The target is an HpcH/HpaI aldolase/citrate lyase domain-containing protein from Burkholderiales.

Target sequence: MYFPNKVKAALNDGRKSYGAILSWPSPQTVEIVGRLGLDFIQIDGEHGAFSLREIEETCRAADLCGMTTLARVPDIRSSTIQQFIDRGVQGIVAPHISTVEQAEQVVRAAYFGPLGDRSFGSARGVDYAMDKGDRPAFYRRCNDNMVVCLMIEDREGLENLPGMVKVDAVDFFYIGMNDFSQGLGYPGQAKHPEVLKARAKAFDIVHAAGKRMREDFIEDVSSKEIVIEGTRCLWQHTIEQAR

Starting minibinder sequence: MEIDYDELTNGKKYVELLKFAKKFRENSDDEEDIKQFYRDVYKVMKDPSSESSKELFFKIKERVEKVA

This is the structural model for those sequences.
């Protein structure tokens, strides 16, 4: 069994996709947001506190709810990307991409041939090799359901973005504003006019190439934001009733 | 993209509303207006299927767009 990628479907159909970003493992949270009808969850493997087993349990919970799982990887080594995909992750968000060569490395690791050289092993991400009959057709289904997002977070990445948009197997781009502002020389200054101009330039480059930014079609909240903002909503209601 | 409120699941409505609330709070200086905004968000979240909530949702969205 291999679920259709709801994020890739939304991208292809010109629709919004709605999700939650997990900063820590919680299959319970996955079940709740899945029952509420979200399209995907994203595991934060860069800054989140996840083991590989916890990533797999997260993928299992999302699969039961019919949600797509994305993951932000901590680095782009083939071994790292392979371990995430083998857990059942259907989308890779690669942080700190500064060069076309790094963009191509992500593609090589995420896709089976002919698009890349993803390794095949009997793991959850390939349905434990229980697919019947046609392995090449299975590889094509995996490639068709994979989504790759590259994060541009520094000056070099911005300068090389015109080359990166030409890598056809990259589906969309994202600007991590905190690291982007620091990588442009404005640490802690995500609202600096020069940072905002650089962000706008990145959007223009991506759109001119007929590609999309995450911000064009994805709406999400982190599990942390759900707790914080949900608490604020309930607290204001509680205070008003106590008056 | 235009929002089709009736096609959104409740979770999708909640994602939009929480993002609206955060964005409004981050772009407004009026503490009492922020508190009222959160109460309006809660009203929609409590009863998302009603026509009054649908109307309020779009008023909330419009207000966020004006401060952003």
């Amino acid at each position: 069994m291999y679920f259709p990628n709801k994020v890739k479907a939304a991208l292809n159909d010109g629709r919004k996709s709605y999700g939650a970003i997990l900063s820590w493992p919680s299959p319970q949270t996955v079940e709740i947001v899945g029952r509420l009808g979200l399209d995907f969850i994203q595991i934060d493997g860069e800054h989140g506190a996840f083991s590989l087993r916890e990533i797999e349990e997260t993928c299992r919970a999302a699969d039961l709810c019919g949600m797509t799982t994305l993951a932000r990887v901590p680095d782009i080594r083939s071994s790292t990307i392979q371990q995430f995909i083998d857990r059942g992750v259907q989308g890779i968000v690669a942080p700190h991409i500064s060069t076309v060569e790094q963009a191509e490395q992500v593609v090589r690791a995420a896709y089976f041939g002919p698009l890349g050289d993803r390794s095949f092993g009997s793991a959850r991400g390939v349905d434990y090799a229980m697919d019947k009959g046609d392995r090449p057709a299975f590889y094509r289904r995996c490639n068709d359901n994979m989504v790759v997002c590259l994060m541009i977070e520094d000056r070099e990445g911005l300068e090389n973005l015109p080359g990166m948009v030409k890598v056809d197997a990259v589906d969309f781009f994202y600007i991590g504003m905190n690291d982007f502002s620091q990588g442009l020389g404005y640490p802690g200054q995500a609202k600096h006019p020069e940072v905002l101009k650089a962000r706008a330039k990145a959007f223009d480059i991506v759109h001119a190439a007929g590609k999309r930014m995450r911000e064009d079609f994805i709406e999400d909240v982190s599990s942390k934001e759900i707790v914080i903002e949900g608490t604020r909503c309930l607290w204001q209601h509680t205070i008003e009733q106590a008056r | 993209m235009e929002i089709d409120y009736d096609e959104l699941t409740n979770g999708k409505k909640y994602v939009e509303l929480l993002k609206f609330a955060k964005k409004f709070r981050e772009n407004s200086d009026d503490e009492e207006d922020i508190k009222q905004f959160y109460r309006d968000v809660y009203k929609v979240m409590k009863d998302p299927s009603s026509e009054s909530s649908k109307e309020l949702f779009f008023k909330i969205k419009e207000r966020v767009e004006k401060v952003a």

All structures and binding outcomes described here are computed predictions, and none has been measured experimentally.

## Mutant 1

With K12N, V15H and K22R, the design is a far poorer predicted binder and cannot be placed reliably on the target. In the starting design, binder Lys12 and Lys22 form salt bridges with target Asp39 and Glu225, respectively. Binder Val15, on the same first helix, nestles among target Tyr18, Leu38, Glu219, Asp220 and Val221. A larger, polar histidine probably fits badly there, although its effect is not isolated.

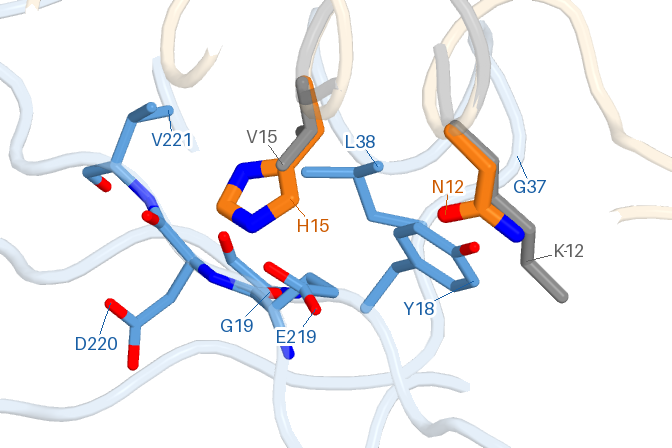
V15H and K12N overlaid on the starting pose near target Tyr18, Leu38 and Val221, with old side chains gray, new ones orange and target residues blue. Each close-up shows one of several predicted models, with close polar atoms joined by dashes; only those that persist from model to model count as bonds in the text.

## Mutant 2

The pair K12Q and Y14M is predicted to be harmless, with no clear gain. Binder Gln12 still lies against target Tyr18 and replaces the salt bridge to target Asp39 with a hydrogen bond, suggesting that the charge is dispensable. Binder position 14 trades contact with target Leu36 for Ile226. The starting sequence remains the working design.

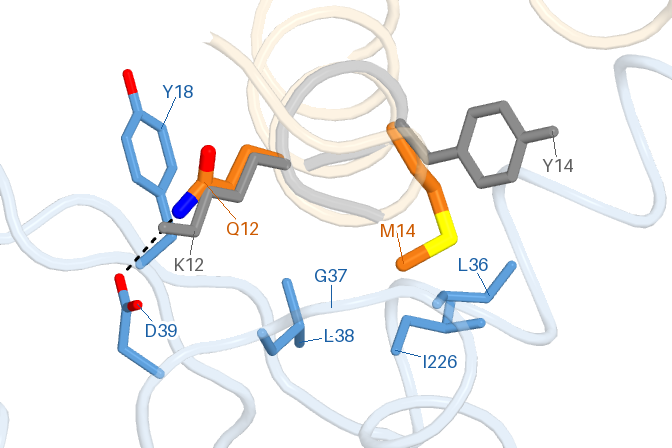
K12Q and Y14M beside target Tyr18, Leu36, Asp39 and Ile226.

## Mutant 3

Combining K22E and Y42F gives a poorer predicted binder. At binder position 22, the salt bridge to target Glu225 gives way to two nearby negative charges, and binder Lys19 also loses its bridge to target Glu219. On the binder's second helix, Phe42 keeps the tyrosine's contacts with target Cys233, Leu234 and His237, so the charge reversal is the likelier cause.

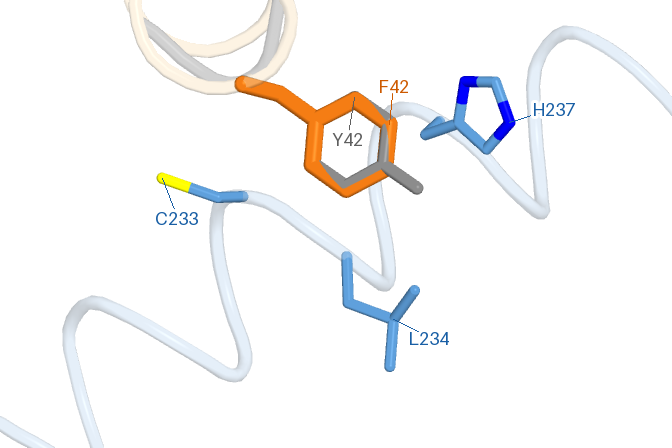
Y42F with target Cys233, Leu234 and His237.

## Mutant 4

Together, N10D and E16L are predicted to be helpful, and both enter the working design. Binder Glu16 hydrogen-bonds to target Tyr18 but sits near the similarly charged target Glu219. Leucine gives up that bond and rests against both strand residues, plausibly replacing repulsion with packing. Binder position 10 only grazes target Leu36 with either side chain, so it probably contributes less.

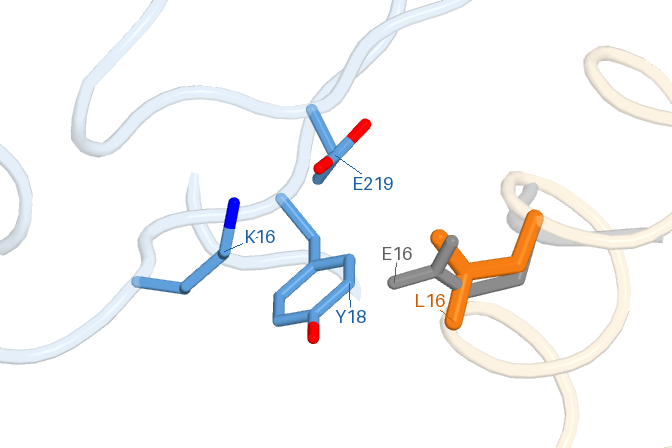
E16L among target Lys16, Tyr18 and Glu219.

## Mutant 5

Y14M with Y38Q yields a better predicted binder, which becomes the working design. Binder Tyr38, on the second helix, hydrogen-bonds to target Glu229 and contacts Arg232 and Cys233, whereas the smaller glutamine meets target Cys233 and Gln236. Binder Met14 merely brushes target Leu36 and Ile226, and binder Arg39 gains contact with target Gln236 but loses its salt bridge to Glu240. Since Y14M accompanies no gain in mutant 2, Y38Q is the likelier contributor, though the contacts do not show why.

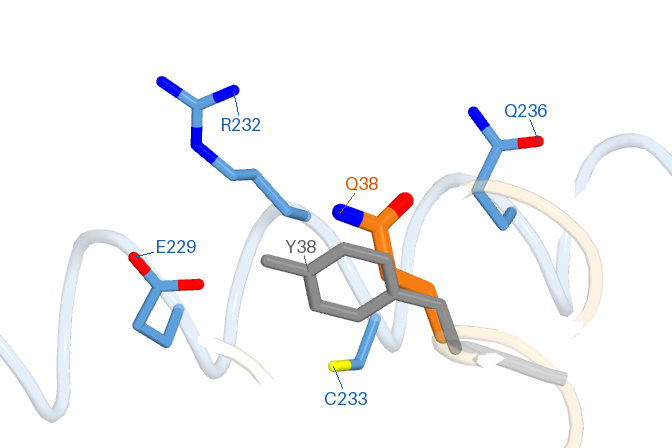
Y38Q facing target Glu229, Arg232, Cys233 and Gln236.

## Mutant 6

Introducing G11V and K35N is predicted to be harmful. Binder Gly11 makes a backbone-to-backbone hydrogen bond with target Leu36. Valine instead presses against target Leu36, Gly37 and Leu38, and binder Thr9 loses its hydrogen bonds to the target backbone there. Binder Asn35 keeps contact with target Gln236 and adds a hydrogen bond. The cost probably comes from the valine side chain holding the two backbones apart.

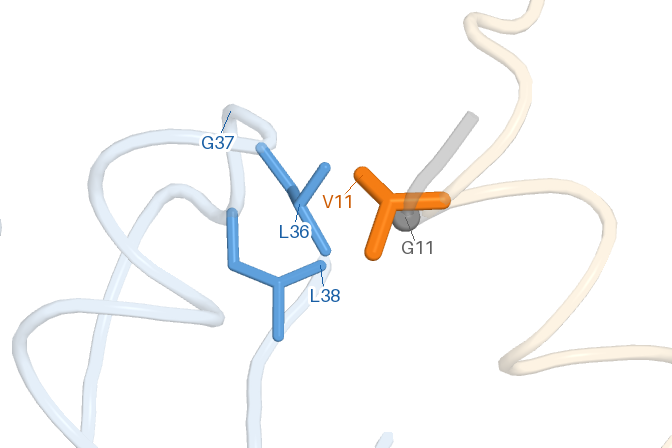
G11V next to target Leu36, Gly37 and Leu38.

## Mutant 7

I3V and K12Q are predicted to be harmless, and the working design stays as it is. Binder position 3, in the opening loop, has no lasting target contact with either residue. Binder Gln12 again exchanges the salt bridge to target Asp39 for a hydrogen bond.

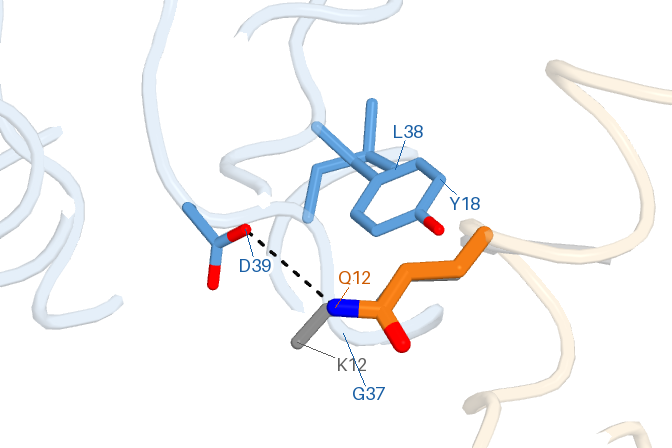
K12Q with target Tyr18, Gly37, Leu38 and Asp39.

## Mutant 8

The mutant carrying L8Q, L18K and Q38L is a much poorer predicted binder, with no dependable binding orientation. In the working design, binder Leu8 contacts target Tyr18, binder Leu18 lies against target Ile226 and Glu229, and binder Gln38 meets target Cys233 and Gln236. Making both leucines polar or charged plausibly undermines hydrophobic packing, but the three effects cannot be separated.

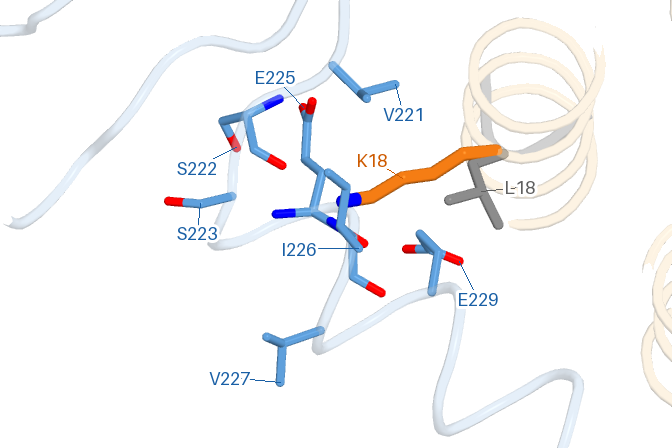
L18K superimposed on the working design's pose near target Glu225, Ile226 and Glu229.

## Mutant 9

S49G plus K66R makes neither a better nor a poorer predicted binder, and the pair is not kept. Binder position 49 lies in a loop and position 66 in the third helix, and neither steadily engages the target before or after.

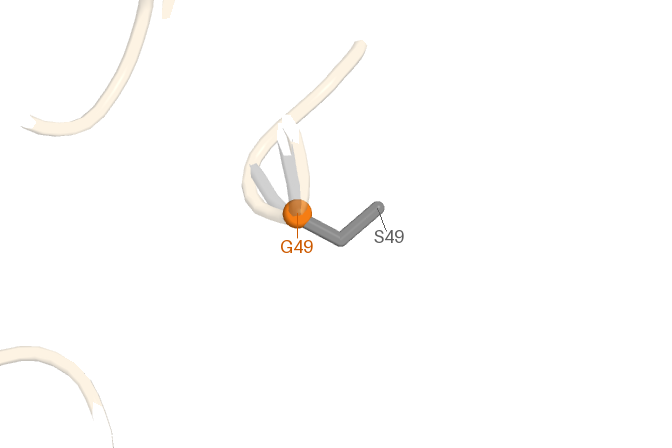
S49G, with no target residue near enough to draw.

## Mutant 10

K35Q combined with Y42K is predicted to be harmful. The ring of binder Tyr42 spans target Cys233, Leu234 and His237, of which lysine retains only Leu234. Binder position 35 slips from packing against target Gln236 to glancing contact. Both changes reduce coverage of the target helix, so either may contribute.

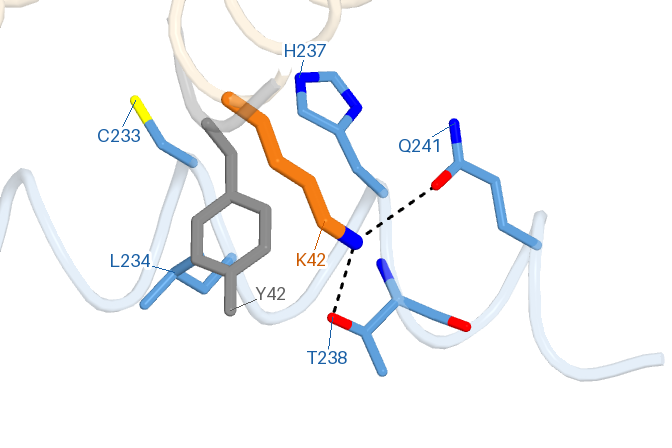
Y42K alongside target Cys233, Leu234 and His237.

## Mutant 11

K12E and Q38Y produce a poorer predicted binder. Binder Glu12 stays against target Tyr18 but brings a negative charge near target Asp39, where repulsion is likely. Binder Tyr38 regains its hydrogen bond to target Glu229, yet undoes a change from mutant 5 and may share the cost.

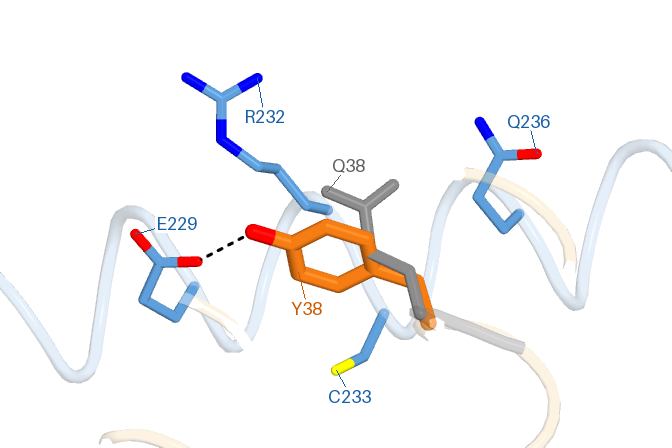
Q38Y near target Glu229, Arg232, Cys233 and Gln236.

## Mutant 12

As a pair, M14Y and Q38M are predicted to be harmful. Binder Tyr14 returns to target Leu36, while binder Met38 contacts target Arg232 and Cys233 but not Gln236. The salt bridge from binder Arg39 to target Glu240 reappears without offsetting the loss. Removing the polar amide at position 38 is a possible cause.

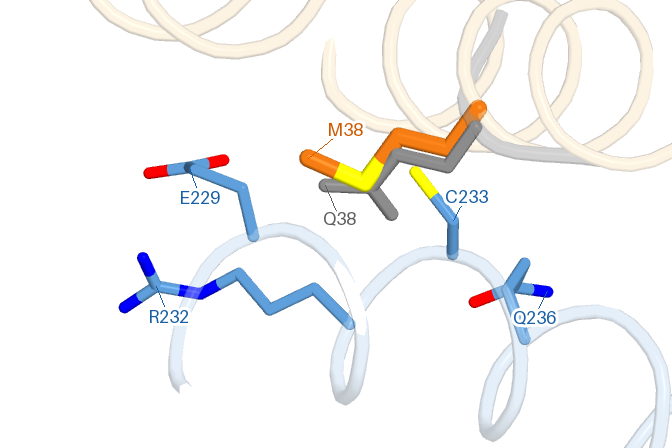
Q38M opposite target Glu229, Arg232, Cys233 and Gln236.

## Mutant 13

With K12Q and Q38H, the result is a poorer predicted binder. Binder Gln12 hydrogen-bonds to target Asp39 as in mutants 2 and 7, where it is tolerated, which points to the histidine. Binder His38 keeps contact with target Cys233 and Gln236 and adds Arg232, so the contacts alone do not explain the decline.

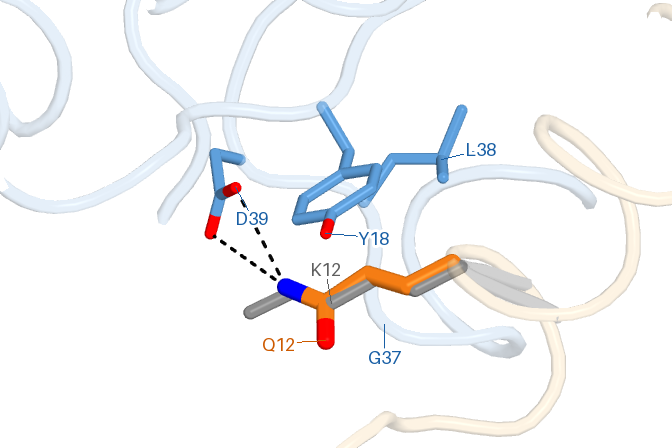
K12Q near target Tyr18 and Asp39.

## Mutant 14

The set E2K, K12Q and I60L is predicted to be harmless but is not carried forward. Binder positions 2, in the opening loop, and 60, in the third helix, form no persistent target contacts. Binder Gln12 keeps the lysine's partners, target Tyr18 and Asp39.

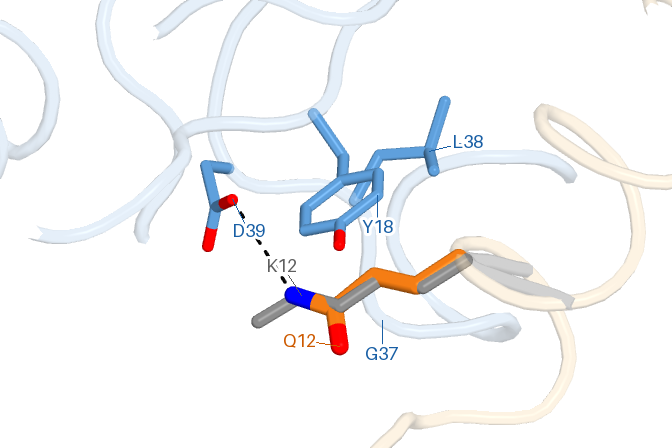
K12Q beside target Tyr18, Leu38 and Asp39.

## Mutant 15

R25E, K35Y and Q38R are jointly predicted to be harmful. Binder position 25 loses its salt bridge to target Glu229 and its packing against target Arg232. Binder Arg38 places a positive charge beside that same arginine, while binder Tyr35 preserves contact with target Gln236. The lost bridge and the new repulsion are both plausible causes.

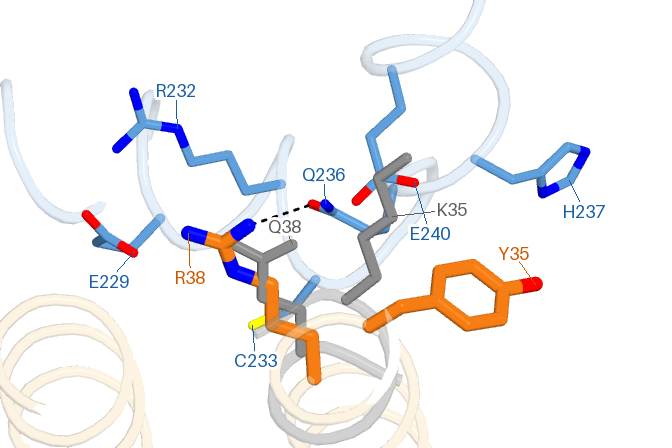
Q38R and K35Y with target Glu229, Arg232, Cys233 and Gln236.

## Mutant 16

K12Q, R39I and K59D make a better predicted binder, and all three join the working design. Binder Ile39, on the second helix, keeps the arginine's contacts with target Gln236 and Glu240 and adds His237. The arginine it replaces already lacks its salt bridge, so a compact hydrophobic residue may gain packing at little cost. R39I is the likeliest contributor, since binder Gln12 makes its usual hydrogen bond to target Asp39 and binder position 59, in the third helix, has no stable target contact.

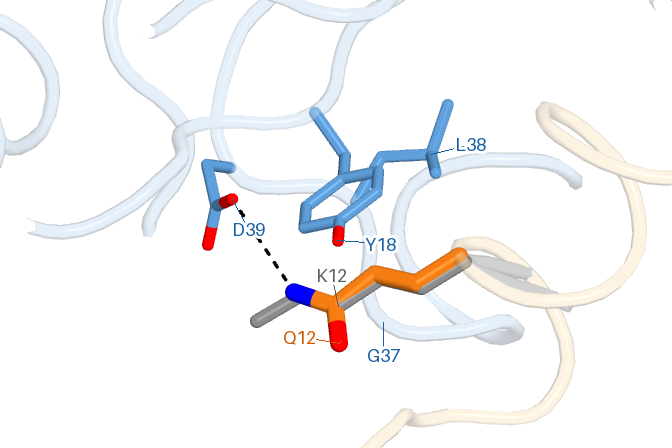
K12Q among target Tyr18, Gly37, Leu38 and Asp39.

## Final design and target preferences

Mutant 16 is the best design overall and a far better predicted binder than the start, with a confidently modelled interface. It carries N10D, K12Q, Y14M, E16L, Y38Q, R39I and K59D.

Final sequence: MEIDYDELTDGQKMVLLLKFAKKFRENSDDEEDIKQFQIDVYKVMKDPSSESSKELFFDIKERVEKVA

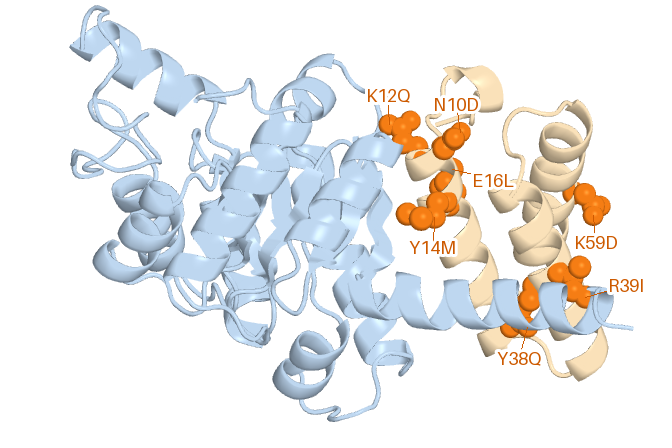
The final complex, with the target pale blue, the binder pale orange and side chains that differ from the start as orange spheres.

The predictions favor keeping binder Thr9 and Gly11, which hydrogen-bond to the target backbone around Leu36, and aliphatic residues at binder positions 8, 15, 16 and 18, which cover target Tyr18, Leu38, Val221 and Ile226. Binder position 12 accepts lysine or glutamine opposite target Asp39. Positive charges at binder positions 19, 22 and 25 pair with target Glu219, Glu225 and Glu229, respectively.

Along the target helix from Arg232 to Glu240, the favored binder residues are glutamine at 38, isoleucine at 39 and an aromatic ring at 42.

The predictions disfavor acidic residues at binder positions 12, 16, 22 and 25, valine at 11, histidine at 15, lysine at 18 or 42, and the tested alternatives to glutamine at 38. Because every mutant combines changes, these preferences for single positions remain inferences.